Client: The target is the flagellar basal body rod protein FlgB: MQVTTPLSSALTRYLDLTAEQMKVTAENMANVDTPGYKTKGFDFEQEFLRQMNSSDATGPATAQTRQVDGLVSRPDGNNVSMDREGVQLAKAQLQFKLGVQLLKNEYSMVMSAIHAEAK

The starting minibinder is: SAKKVSLALALQFISSLKSTKRSLEEYAPDLTPEPVYEVLEGAIDFIEALAEKLRREIAEDAAANN

Backbone model:
Amino acid sequence: MQVTTPLSSALTRYLDLTAEQMKVTAENMANVDTPGYKTKGFDFEQEFLRQMNSSDATGPATAQTRQVDGLVSRPDGNNVSMDREGVQLAKAQLQFKLGVQLLKNEYSMVMSAIHAEAK
Amino acid sequence: SAKKVSLALALQFISSLKSTKRSLEEYAPDLTPEPVYEVLEGAIDFIEALAEKLRREIAEDAAANN
């Protein structure tokens, strides 16, 4: 049974953005040897707020990426760090698991409230 | 209302996440890698932002019903 609330909608957006982070990280890692490539990222909270305040609530959850500042470039101009990307991927995986757990917790609390009213 | 229920649950999630973070710091500092703290802090910030948005919307709804 699916219950749609502002919180569940926000948590679903959180999961969508976490999936986008994993895709961006995978793209960066795939370009570790591409001359001139610049690592891409987005500010998770800023992007969430941008999408949550959009009038297009049913639009795509595609993040607006930009170059990550402050990274050290190699002589070929590439600034991808596989160590950094590995940490970003691990963080995104943890974020996804946490988001799923929060959705499960919300579902449990809503269902408990429904049972209390039925009694 | 759905917004008030969501706010109440969001505040409960914030409290639970903060309590989890404190427990890890106190009882498992050697077992908890830094990315775990970063994820917990990020989730707290995310839900705090949602809670603020909901508070404003609830206040706006109350004003519109006057």

Consultant: All structures and binding effects here are computed predictions that experiments would have to confirm.

Client: The first round is D45→R + L50→F, both in the binder's second helix. What happens?

Consultant: The pair is predicted to bind better and gives us the working design. Binder D45 sits near the like-charged target E45, whereas arginine forms a salt bridge with it. Binder F50 keeps leucine's contacts with target L7 and A10 and adds P6. This round alone cannot divide the credit.

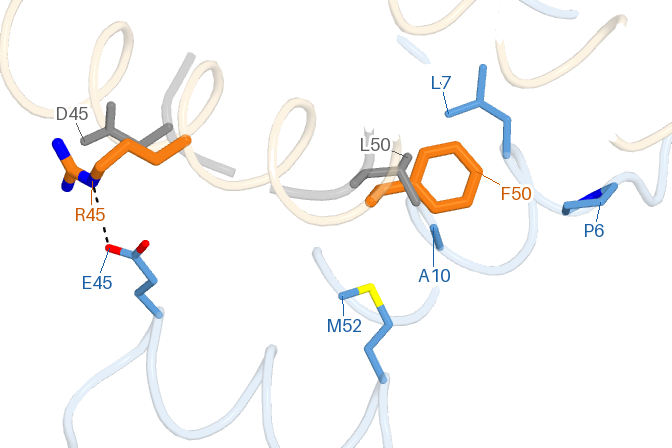
D45→R + L50→F near target P6, L7, A10, E45 and M52, with old side chains gray, new ones orange and target residues blue. The close-ups each come from a single predicted structure, whose polar contacts are dashed; the discussion ignores those that don't recur across predictions.

Client: What about F50→W?

Consultant: It is expected to hurt, so F50 stays. Phenylalanine rests against target P6, L7 and A10, while the tryptophan variant cannot be placed reliably. The larger ring may be too bulky for this patch.

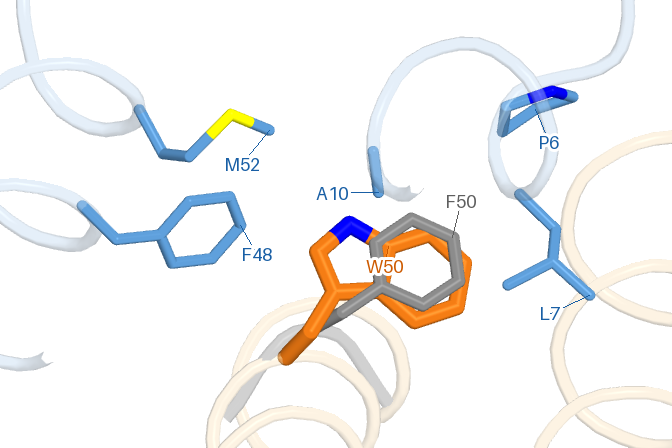
F50→W beside target P6, L7, A10, F48 and M52.

Client: And Q12→Y, in the first helix?

Consultant: Predicted binding is about the same, and Q12 is kept. Both side chains lie against target M109, and the ring finds no additional partner.

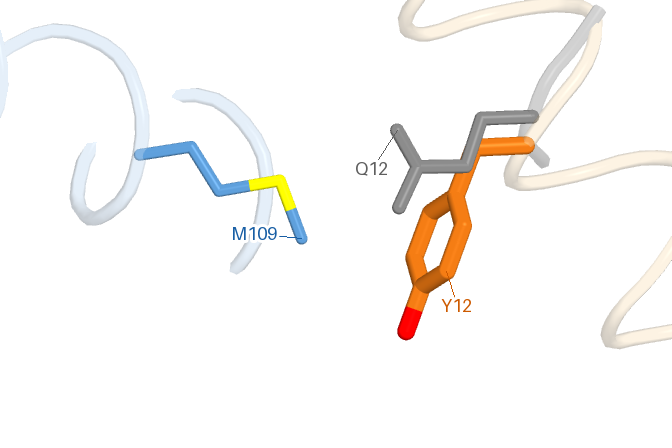
Q12→Y next to target M109.

Client: How does F50→I + K53→E fare?

Consultant: It is a poorer predicted binder and is set aside. In the working design, F50 covers target P6, L7 and A10, and binder K53 touches target M52. The variant's placement is uncertain, and the cost could come from the branched isoleucine, the charge reversal or both.

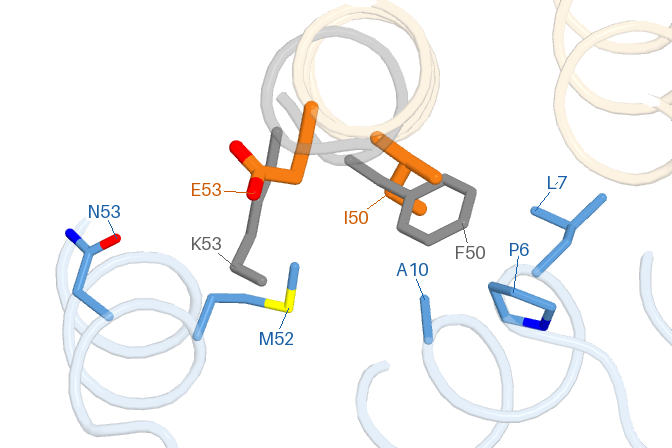
F50→I + K53→E with target P6, L7, A10, M52 and N53.

Client: What does K53→Y do alone?

Consultant: It leaves predicted binding essentially unchanged, so K53 remains. Tyrosine meets target M52 as lysine does, while binder F46 loses its contact with target L11. A ring and lysine's carbon chain seem to serve similarly beside methionine.

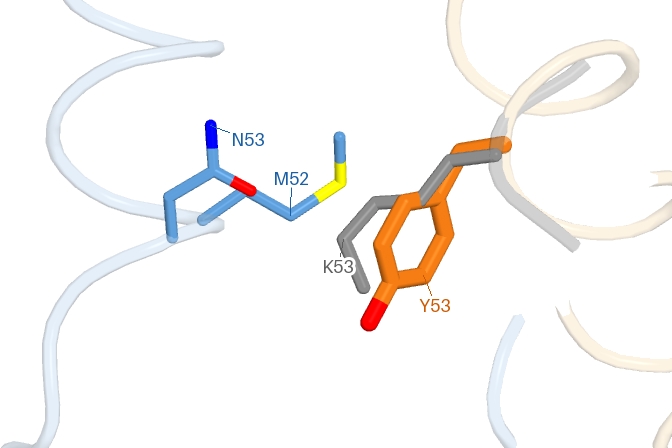
K53→Y near target M52 and N53.

Client: And F50→L, which restores the starting residue?

Consultant: It is predicted to bind about as well, and the working design keeps F50. Leucine touches target L7, A10 and M52, while binder L54 takes up the contact with target P6. This variant differs from the start only by D45→R, so replacing repulsion with a salt bridge probably explains most of the first round's gain.

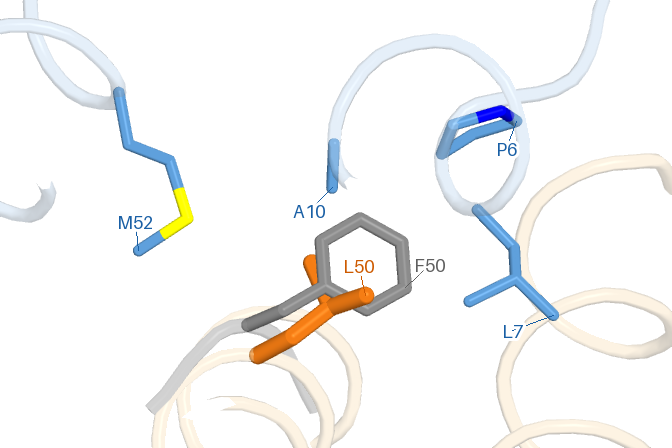
F50→L among target P6, L7, A10 and M52.

Client: What comes of Q12→D + F13→G?

Consultant: The pair is predicted to bind worse, and neither substitution is kept. Binder Q12 touches target M109, and binder F13 spans target L7, L102, N105, E106 and M109. The variant has no dependable bound model. Glycine removes that bridging ring and tends to loosen helices, making it the likelier cause, though the aspartate may contribute.

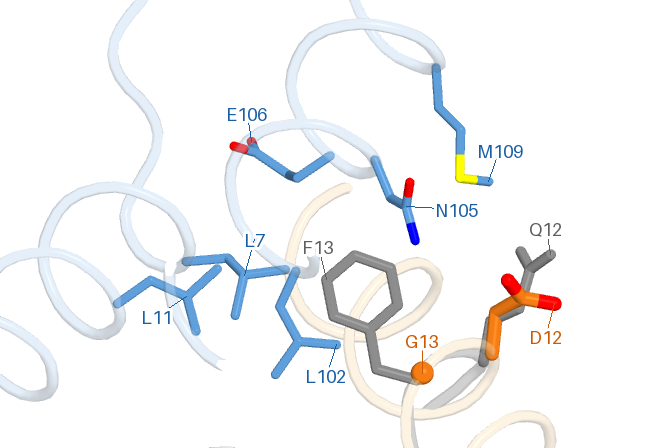
Q12→D + F13→G with target L7, L11, L102, N105, E106 and M109.

Client: Back in the second helix, how about R45→Y + F46→Y?

Consultant: Predicted binding holds level, so the working design stands. Binder Y45 hydrogen-bonds to target E45 in place of the salt bridge. Binder position 46 keeps target Y14 and F48 but trades A10 and L11 for F44 and E45. The substitutions could each be neutral or could offset one another.

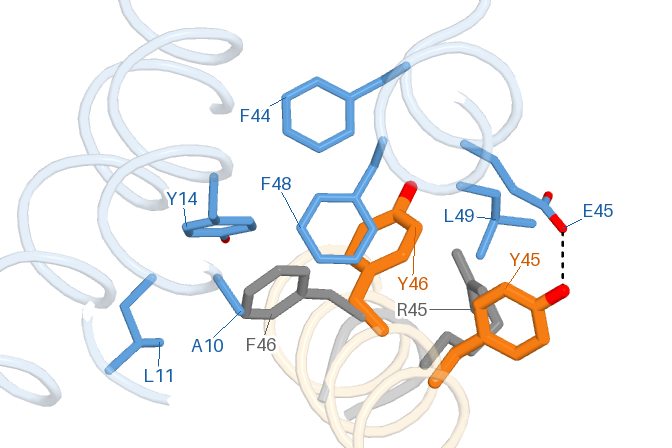
R45→Y + F46→Y beside target A10, L11, Y14, F44, E45 and F48.

Client: What is the outcome for F50→R?

Consultant: It is expected to hurt badly and is dropped. The variant gives no trustworthy bound arrangement, but phenylalanine's partners, target P6, L7 and A10, are all nonpolar. A charge among them would presumably shed water with little compensation.

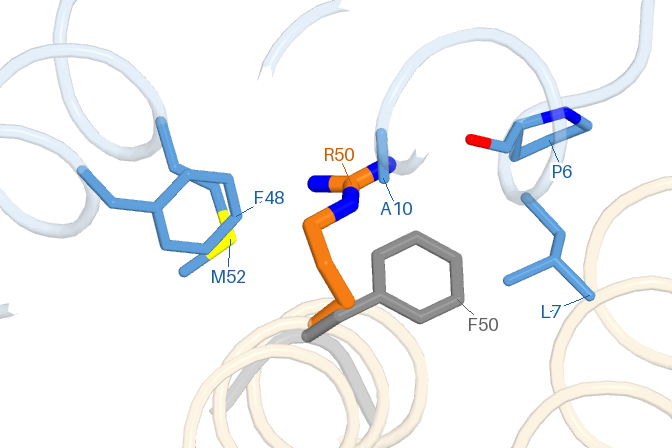
F50→R, laid onto the earlier design's pose, near target P6, L7, A10, F48 and M52.

Client: And F46→I?

Consultant: This is a better predicted binder, and it becomes the working design. Isoleucine retains target Y14 and F48 and exchanges A10 and L11 for F44 and E45. Tyrosine reaches the same residues in the paired round without a gain, so the partners alone don't explain the result. A compact hydrophobic side chain may fit more snugly against these aromatic rings.

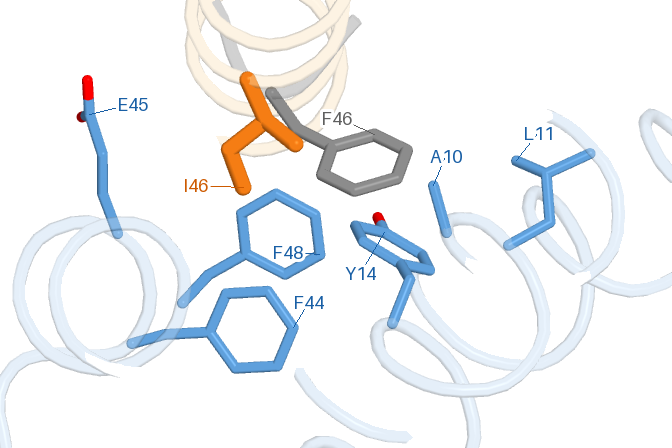
F46→I with target A10, L11, Y14, F44, E45 and F48.

Client: How does S6→N + A43→M do, with a substitution in each helix?

Consultant: It is predicted to bind far worse, so both original residues stay. Binder S6 nestles against target P6 and L7 and hydrogen-bonds to the L7 backbone, while binder A43 only grazes target Y14 and L98. Where the variant sits is unclear. Both replacements are larger and might crowd the interface, but neither can be singled out.

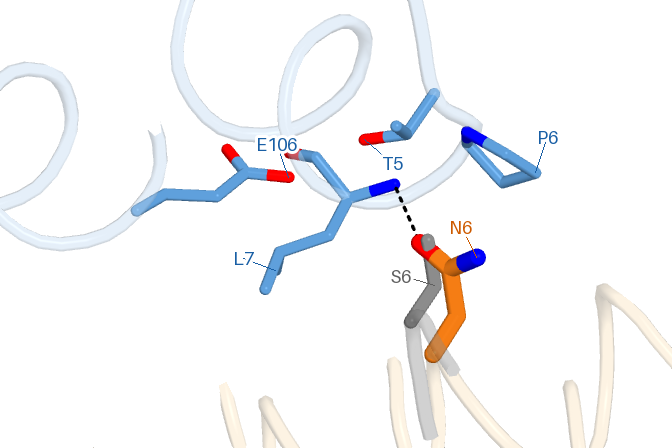
S6→N near target T5, P6, L7 and E106.

Client: What about L9→H, in the first helix?

Consultant: It is expected to help greatly and joins the working design. Leucine touches target L7 and M109. Histidine gives up L7, keeps M109, and both contacts and hydrogen-bonds to target E106. Its ring probably suits this mixed surface by offering a flat face to methionine and a polar nitrogen to glutamate.

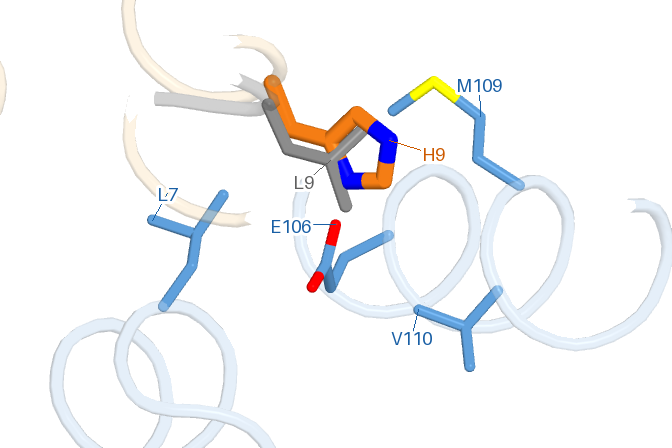
L9→H beside target L7, E106, M109 and V110.

Client: And V39→W, in the second helix?

Consultant: That makes a much poorer predicted binder, so V39 is retained. Valine fits against target K91, L94 and Q95. Tryptophan keeps L94 and Q95 but loses K91, and binder E38 also loses its packing against that lysine. The bulky ring seems to disturb a site suited to a small side chain.

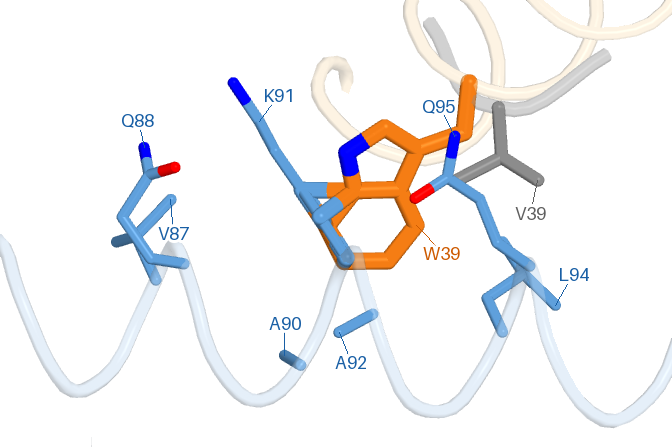
V39→W with target V87, K91, L94, Q95 and their neighbors.

Client: What happens with F50→N?

Consultant: It is predicted to bind much worse and is not adopted. In the current working design, F50 reaches target P6, L7, A10 and M52, of which asparagine keeps only A10. Binder L54 picks up target P6, but binder S6 no longer rests against target L7. A short polar side chain probably leaves this nonpolar patch poorly covered.

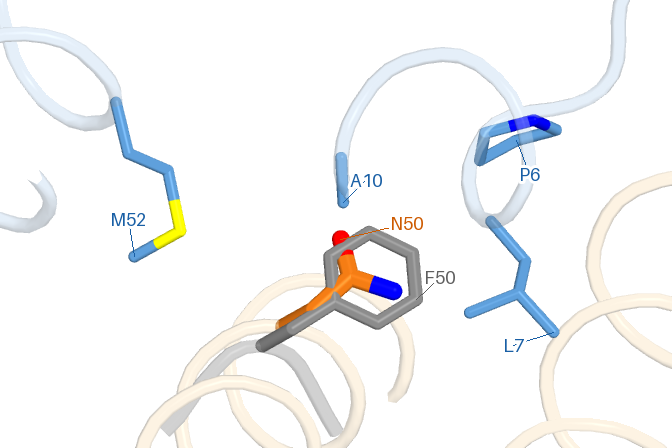
F50→N near target P6, L7, A10 and M52.

Client: How does F50→Y compare?

Consultant: It is a poorer predicted binder, so F50 stays. Tyrosine keeps target L7, A10 and M52, loses the packing against P6, and hydrogen-bonds to the backbone of P6 and L7. Those bonds may not repay the cost of taking the hydroxyl out of water.

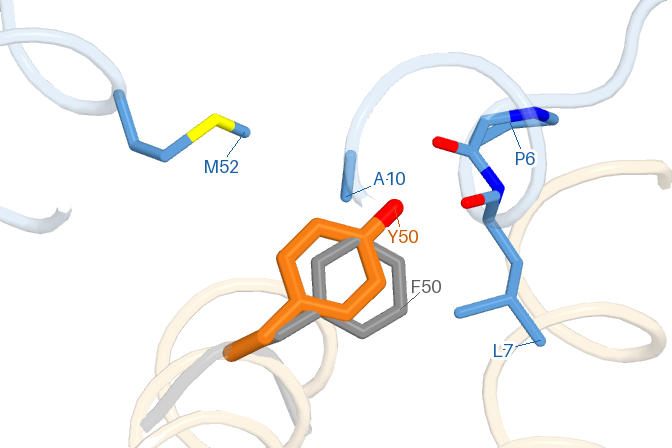
F50→Y among target P6, L7, A10 and M52.

Client: And I46→R?

Consultant: This substitution is expected to hurt severely, and I46 is kept. Isoleucine now contacts target F44, E45 and F48. Arginine keeps these, adds target Y14 and forms a salt bridge with target E45, but binder R45 loses its packing against that glutamate. The adjacent arginines may compete for it, and a charge is probably costly in this largely aromatic site.

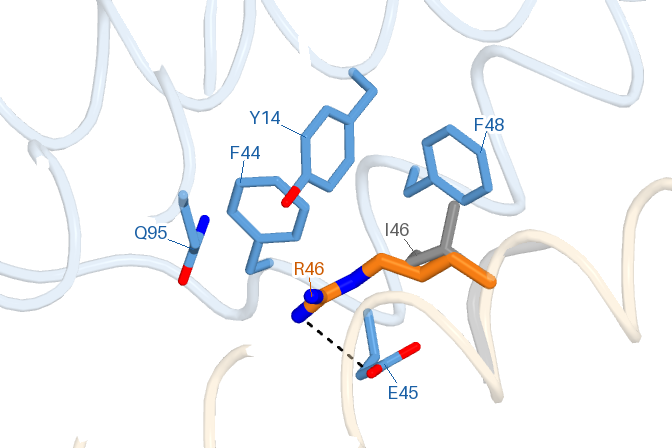
I46→R beside target Y14, F44, E45, F48 and Q95.

Client: Which design comes out best overall?

Consultant: The one carrying L9→H + D45→R + F46→I + L50→F. It is predicted to bind far better than the start, with a confidently modelled interface.

Its sequence is: SAKKVSLAHALQFISSLKSTKRSLEEYAPDLTPEPVYEVLEGAIRIIEAFAEKLRREIAEDAAANN

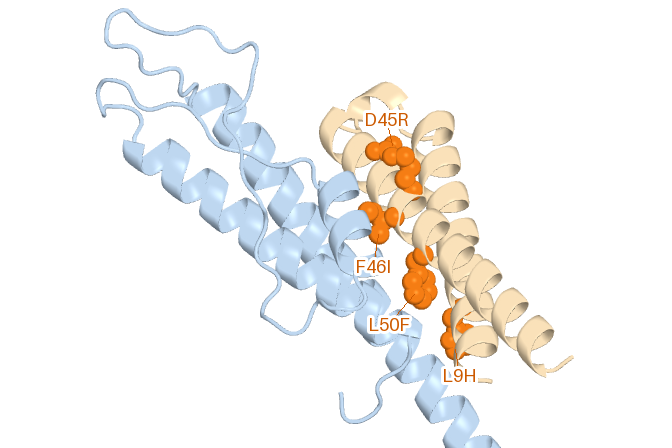
The whole final complex, with the target pale blue, the binder pale orange and side chains that differ from the start as orange spheres.

Client: So what does FlgB want from a binder?

Consultant: The predictions favor well-sized hydrophobic side chains on its nonpolar patches and polar partners for its glutamates. In the binder's first helix, that means histidine at 9 for target E106 and M109, with F13 bridging target L7 and the surface from L102 to M109, and a small S6 bonding to the target backbone. The case for F13 and S6 rests on contacts and paired substitutions.

In the second helix, they favor a small valine at 39 beside the salt bridge from binder E38 to target K91, arginine over aspartate at 45 facing target E45, and a compact isoleucine at 46 against target F44 and F48. Binder position 50 suits phenylalanine or leucine over target L7 and A10. Tyrosine at binder 12 or 53 is tolerated without a predicted gain.

They disfavor tryptophan at binder 39 or 50, arginine at 46 or 50, and polar groups at 50. An added hydrogen bond or salt bridge is expected to help only where the side chain also suits its surroundings.